# Side-chain changes in a minibinder against a DUF721 protein

The binder covers the N-terminal stretch of a DUF721 domain-containing protein from Patescibacteria bacterium. This surface runs from a largely hydrophobic patch, across a proline-containing loop, to a helix bearing alanines and charged side chains.

Target: MFSLADLLKNHPVPGFKEAAVRADCAEVLTTVLGVSVPVQKLKYDGGVLTLSVAPVIKSAALLKQKEIESAFSERGLDLKEIR

Starting binder: SSREEELERRIEEGLEIILRAVRERGSKNAPEVYEAIRIIRALKEENPENALLLAELVLAFLN

Co-folded model of the target and the binder:
């Protein structure tokens, strides 16, 4: 039996890993904040998470920054700053 | 551009087919496929051609 991961290993898609990181960021934010944060509303580069969201959602993310940092770390992602 | 619009339409059509297939055929590999759907959506924002390629690979995986 083979998996989708095995298929992708044999048929590489450029940009896949970068997109997977952005998807992980969106998943963590959605889980911690309890509201959907789509990938179009975030950028993650150099440990800096930039959110293009409503002020109340950004405030919630800043309040919960330690939880978000911990969840990022569990996925191997360093989070230095939320903007 | 009309090419980017066509690519996005094809990507969304592909995603609909992927979601229907997972929901109708049961959940074998469903978590892996749901993760791939999220990656397709993220990749669409940076490179729609590669997002379509990934969607087509997922469809091939699902038969």
């Amino acid at each position: 039996m083979f998996s989708l991961a095995d298929l992708l290993k044999n048929h590489p898609v450029p940009g896949f890993k970068e997109a997977a990181v952005r998807a992980d960021c969106a998943e963590v934010l959605t889980t911690v904040l309890g509201v959907s944060v789509p990938v179009q509303k975030l950028k993650y580069d150099g440990g800096v998470l930039t959110l293009s969201v409503a002020p109340v959602i950004k405030s919630a993310a800043l309040l919960k920054q330690k939880e978000i940092e911990s969840a990022f770390s569990e996925r191997g992602l360093d989070l230095k700053e939320i903007r | 551009s009309s090419r980017e619009e066509e690519l996005e339409r094809r990507i969304e059509e592909g995603l609909e087919i992927i979601l229907r297939a997972v929901r109708e055929r049961g959940s074998k590999n469903a978590p892996e496929v749901y993760e791939a759907i999220r990656i397709i959506r993220a990749l669409k924002e940076e490179n729609p051609e590669n997002a379509l390629l990934l969607a087509e690979l997922v469809l091939a995986f699902l038969n």

The binder's second helix lies against target F16, A19 and A20, while its third meets the segment from target F2 to F16. All structures and outcomes here are computed, and none is measured. Each variant is made from the current lead, initially the starting binder, and compared with it. Residues belong to the binder unless marked as the target's.

## L53E

L53E is predicted to bind more weakly and is not kept. Both side chains rest on target V13, but a charged glutamate is probably a poorer partner for valine in this setting.

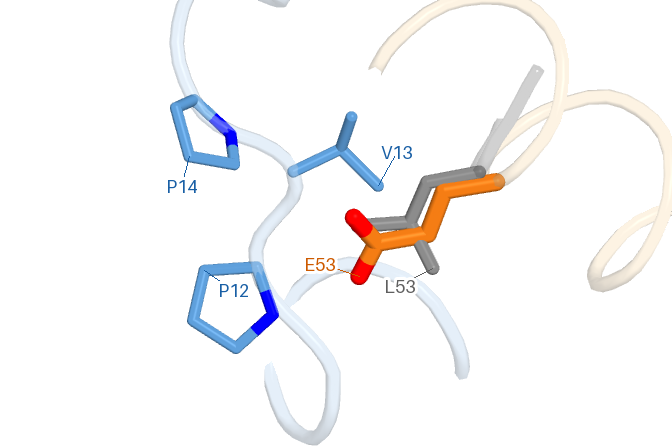
L53E near target P12, V13 and P14, with the old side chain gray, the new one orange and target residues blue. Each close-up shows one of several predicted models, with close polar atoms joined by dashes; some don't hold up in repeat predictions, and the text doesn't count them.

## E32W/A42F/F61V

With E32W/A42F/F61V, the modelled interface deteriorates sharply, leaving no reliable placement. In the lead, E32 hydrogen-bonds to the backbone of target L4 and A5, A42 fits against target A19 and V39, and F61 covers target F2 to L4. Lost hydrogen bonds, crowding or reduced coverage could each contribute.

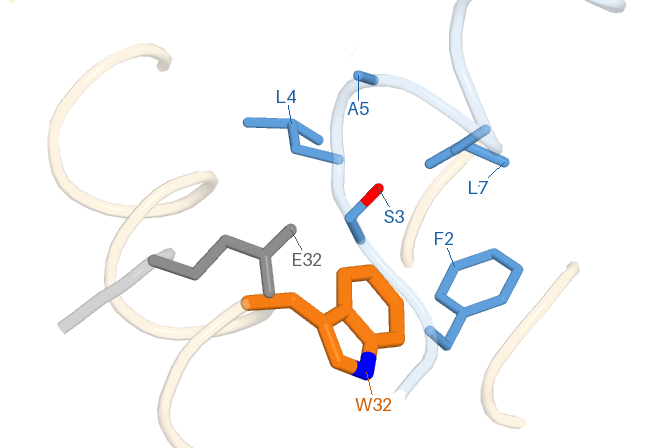
E32W beside target F2, S3, L4, A5 and L7.

## E35R

E35R is predicted to bind more tightly and becomes the current lead. Glutamate puts a negative charge close to target D24, whereas arginine forms a salt bridge with it. Turning repulsion into attraction is the likely benefit.

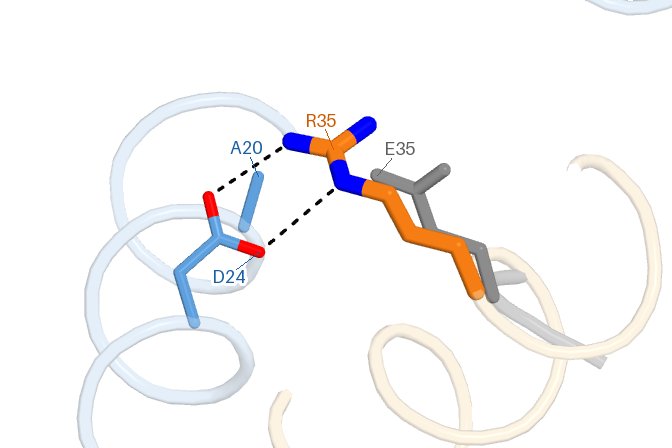
E35R with target A20 and D24.

## R35E/E46V

R35E/E46V scores far below the current lead. Position 35 again opposes the charge of target D24, and valine loses the contact E46 makes with target R22. The drop exceeds the earlier gain at 35, suggesting that both changes cost something.

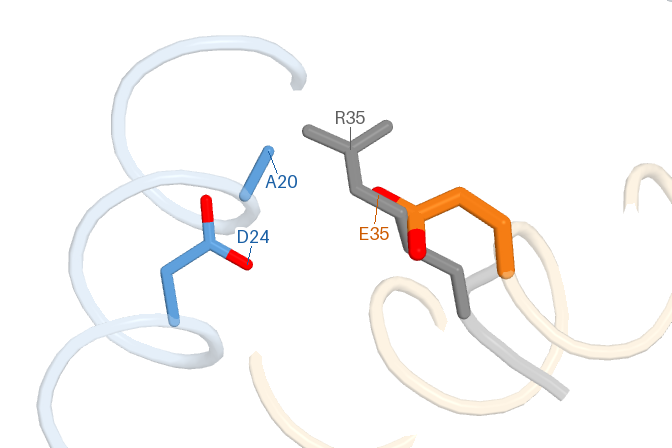
R35E with target A20 and D24.

## R35K/I39F/F61L

R35K/I39F/F61L is predicted to be very harmful, and its binding geometry is uncertain. Lysine preserves the charge that pairs with target D24, and leucine keeps 61 hydrophobic. Phenylalanine may overfill the space I39 occupies against target F16, A19 and A20, though that change is not isolated.

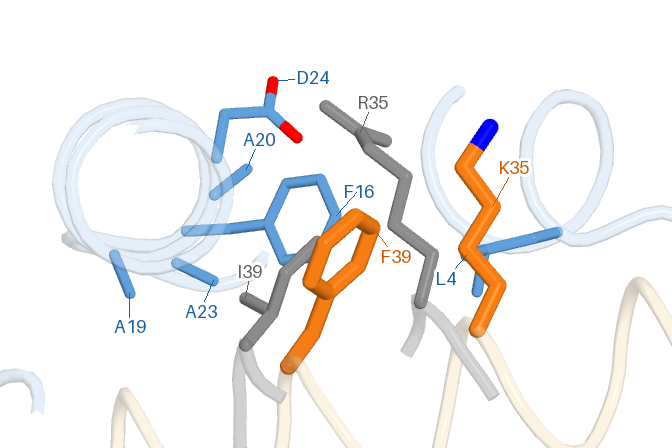
I39F and R35K near target F16, A19, A20 and D24.

## R35L/R41I/A42K

R35L/R41I/A42K also falls far below the lead, without a dependable model of the complex. Leucine cannot form the salt bridge to target D24, and lysine brings length and charge where A42 meets target A19 and V39. R41 only grazes target V39, so its replacement may matter less.

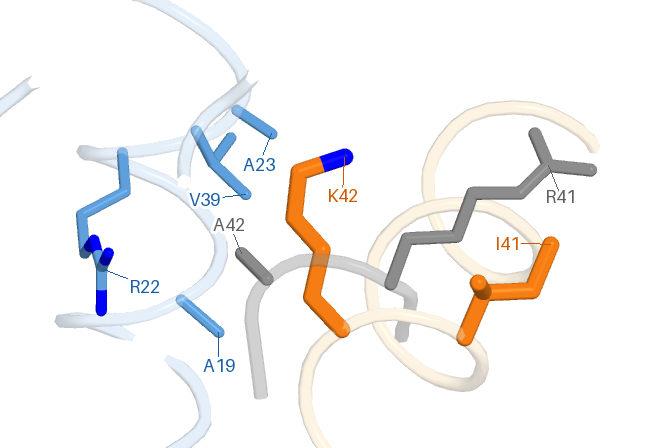
A42K and R41I near target A19, R22, A23 and V39.

## A36G/R41W

A36G/R41W is predicted to bind much more weakly. A36 only brushes target L4, as R41 does target V39, and neither replacement holds a contact. Such small losses hardly explain the result, although glycine may destabilize the helix.

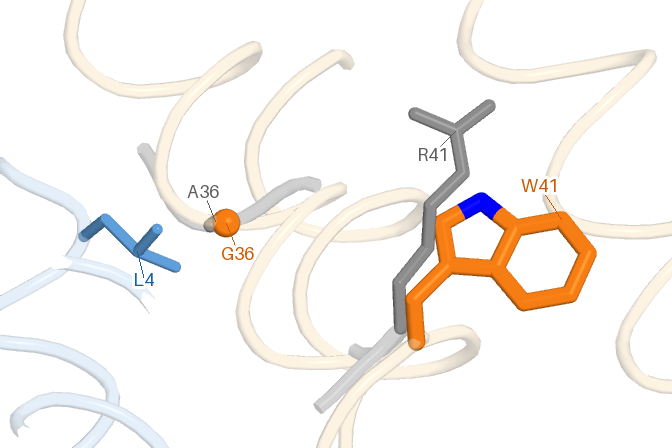
R41W and A36G, shown with target L4.

## L43I/N50I/L54K

Under L43I/N50I/L54K, the modelled interface deteriorates severely and no convincing arrangement emerges. Isoleucine alters the shape that L43 presents to target G15 and A19, and at 50 it cannot hydrogen-bond to the target P14 backbone. Lysine puts charge where L54 meets target L8, V13 and F16. Any of these could be costly.

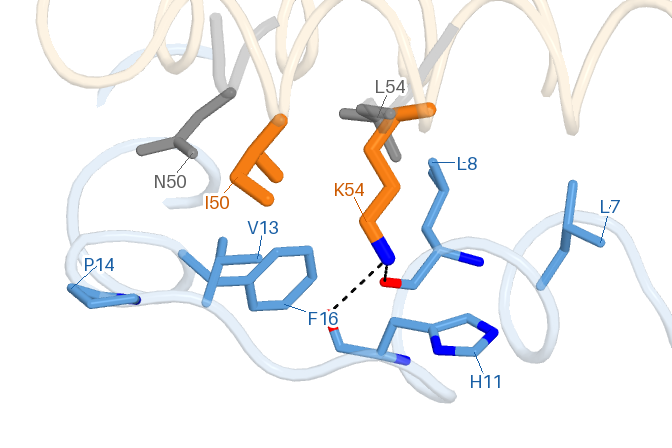
L54K and N50I near target L8, V13, P14 and F16.

## E45M/F61L

E45M/F61L is predicted to be harmless, but brings no gain and is not kept. Methionine retains target Q40 and reaches target R22 and V39. Leucine trades target S3 and L4 for target F2, which also meets N29, E32 and V33. Losing the E32 hydrogen bond to target A5 and the L54 contact with target L8 may offset these additions.

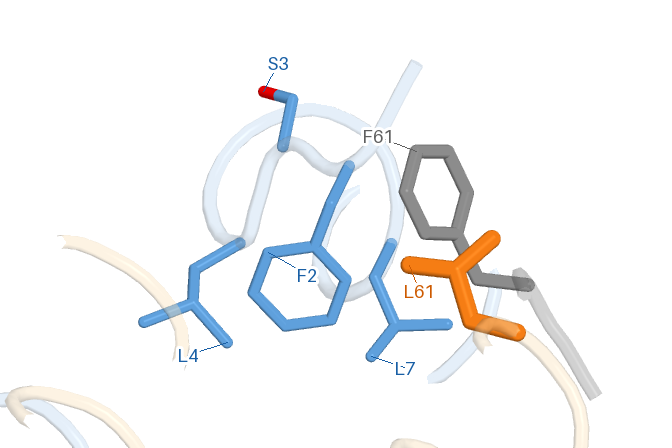
F61L beside target F2, S3, L4 and L7.

## L19R

L19R scores level with the current lead, which stays in place. Position 19 lies on the first helix, and neither side chain makes a lasting target contact.

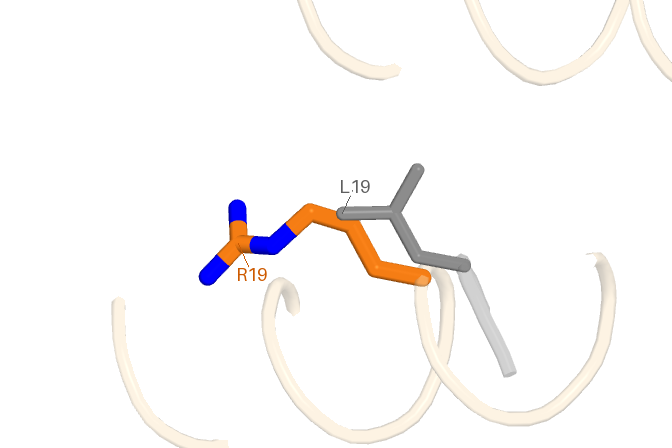
L19R, with no target residue close enough to be drawn.

## L43F

L43F is predicted to bind far more weakly, with no trustworthy placement. L43 sits against target G15 and A19, where tiny side chains bring the backbone close. An aromatic ring probably cannot fit there.

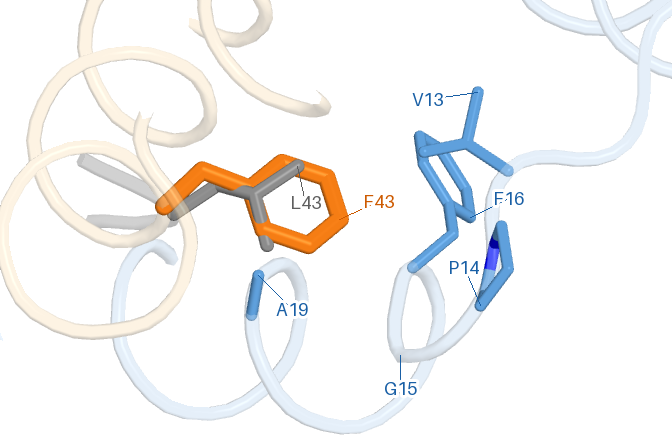
L43F near target P14, G15, F16 and A19.

## L19R/P31A/F61A

With L19R/P31A/F61A, the modelled interface improves, and all three changes carry forward. Positions 19 and 31 stay clear of the target. Alanine at 61 gives up target S3, L4 and L7 for target F2, which now also touches E32 and V33 and accepts or donates a backbone hydrogen bond with N29.

Removing the binder's ring plausibly makes room for the target's. However, E45M/F61L shows a similar shift without benefit, and replacing proline may help the second helix, so the credit cannot be assigned.

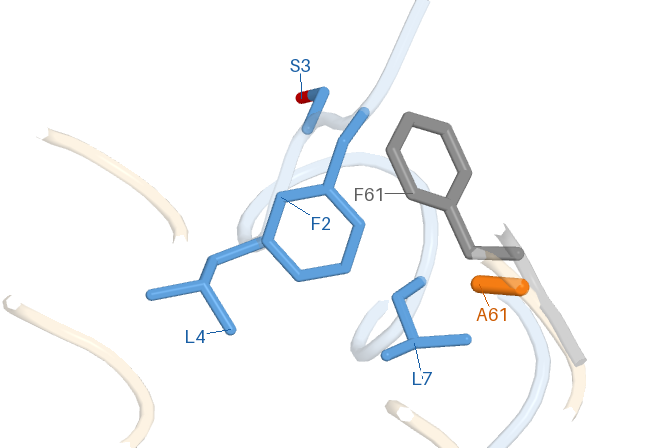
F61A beside target F2, S3, L4 and L7.

## L53E in the new background

L53E is predicted to be neutral this time and is not adopted. The target V13 contact persists, while N29 and E32 lose their backbone hydrogen bonds to the target and A36 gains target L8. The contacts do not explain the differing outcomes; the cost of glutamate apparently depends on context.

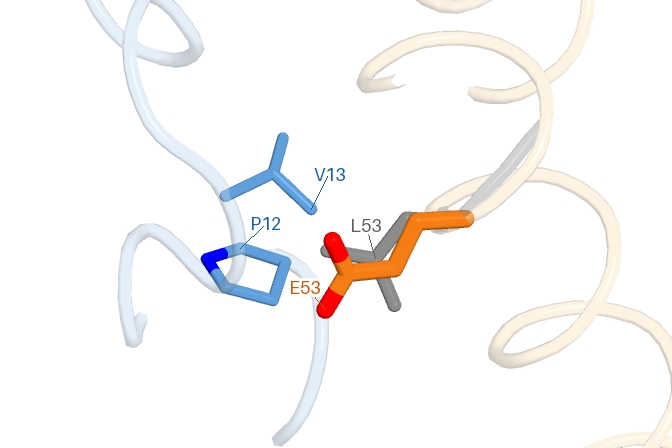
L53E with target P12 and V13.

## N50W

N50W scores below the current lead. Tryptophan still touches target P14 but loses the hydrogen bond to its backbone, and L53 and L54 come away from target V13. The large ring may push this loop aside.

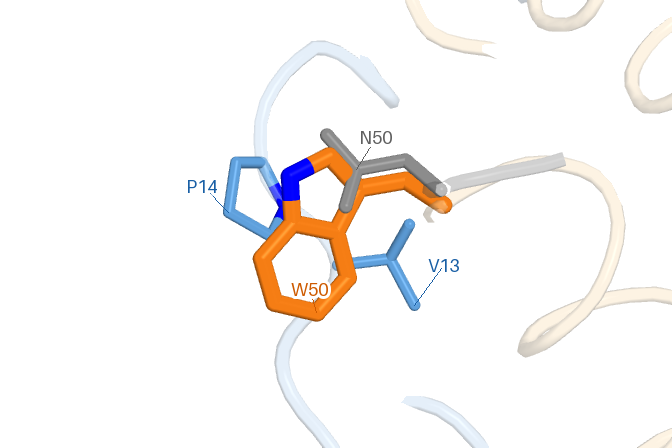
N50W with target V13 and P14.

## L43V/E45Q

L43V/E45Q is predicted to be strongly harmful. Glutamine keeps target Q40 and adds a hydrogen bond to target R22. Valine, however, loses target G15 and scarcely reaches target A19, while N50 loses its hydrogen bond to target P14. The shorter side chain at 43 is the likelier cause, though it is not tested alone.

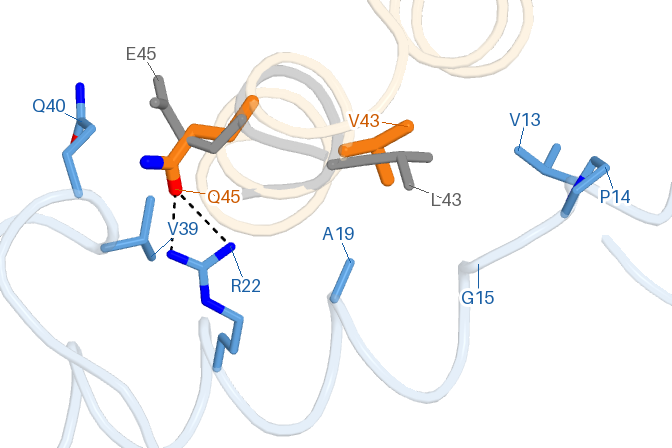
E45Q and L43V near target G15, A19, R22 and Q40.

## E45A/A60R

E45A/A60R is predicted to bind more tightly and becomes the current lead. Alanine still touches target Q40, E46 regains contact with target R22, and position 60 makes no stable target contact before or after. Better helix formation or a less negative binder could contribute, but the changes are not separated.

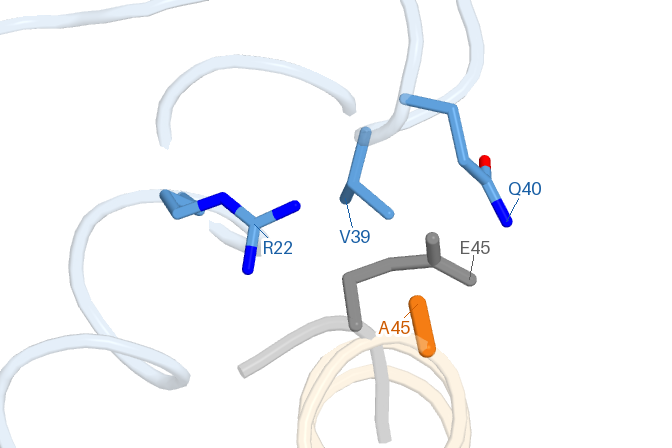
E45A with target R22, V39 and Q40.

## A36L/N50A/L57E

A36L/N50A/L57E scores far below the current lead. Leucine at 36 exchanges target F2 for target L8, and E32 and V33 lose target F2 too. Alanine at 50 forfeits the hydrogen bond to target P14, while glutamate at 57 keeps target H11 but loses target L7. The damage may well be shared.

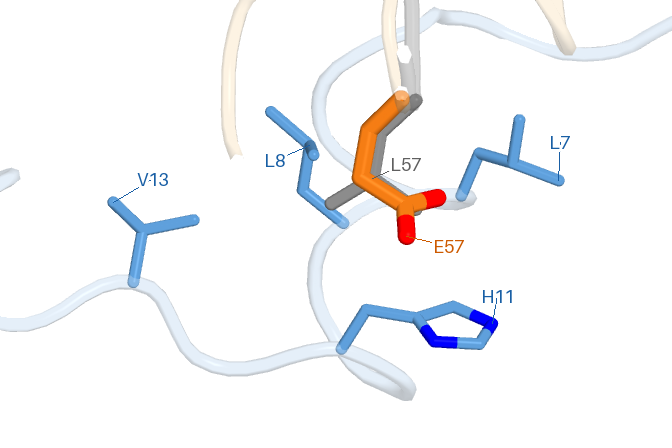
L57E near target L7, L8, H11 and V13.

## The resulting design

The best design overall carries L19R/P31A/E35R/E45A/A60R/F61A. It scores far above the starting binder, and its interface is modelled with confidence.

Final binder: SSREEELERRIEEGLEIIRRAVRERGSKNAAEVYRAIRIIRALKAENPENALLLAELVLRALN

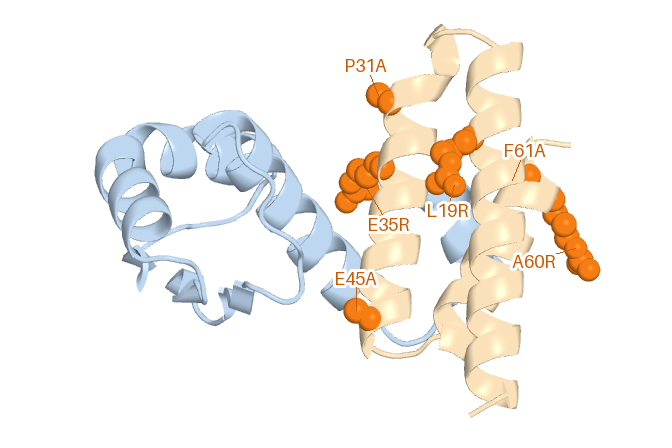
The final complex, with the target pale blue, the binder pale orange and side chains that differ from the start as orange spheres.

## What the predictions favor

At the target's acidic edge, the predictions favor positive charge: R35 against target D24, the only isolated gain, alongside R38 against target E27. Glutamate at 35 is best avoided.

In the centre, they favor closely fitting nonpolar side chains: I39, A42 and L43 over target A19 and its neighbours, and L54 against target V13 and F16. Phenylalanine at 43 is disfavored even alone; the evidence against valine there, bulk at 39 or 42, and charge at 54 or 57 comes from combined changes.

Along the loop, the preferred arrangement has N50 hydrogen-bonding to the target P14 backbone, with L53 and L57 against target V13 and H11, respectively. At the target's N-terminus, it has small A36 and A61 leaving room for target F2 among V33, V58 and L62, while E32 holds the target L4 backbone.

Positions 19 and 45 appear more tolerant. Elsewhere, the predictions favor preserving close fit and backbone hydrogen bonds over adding larger side chains.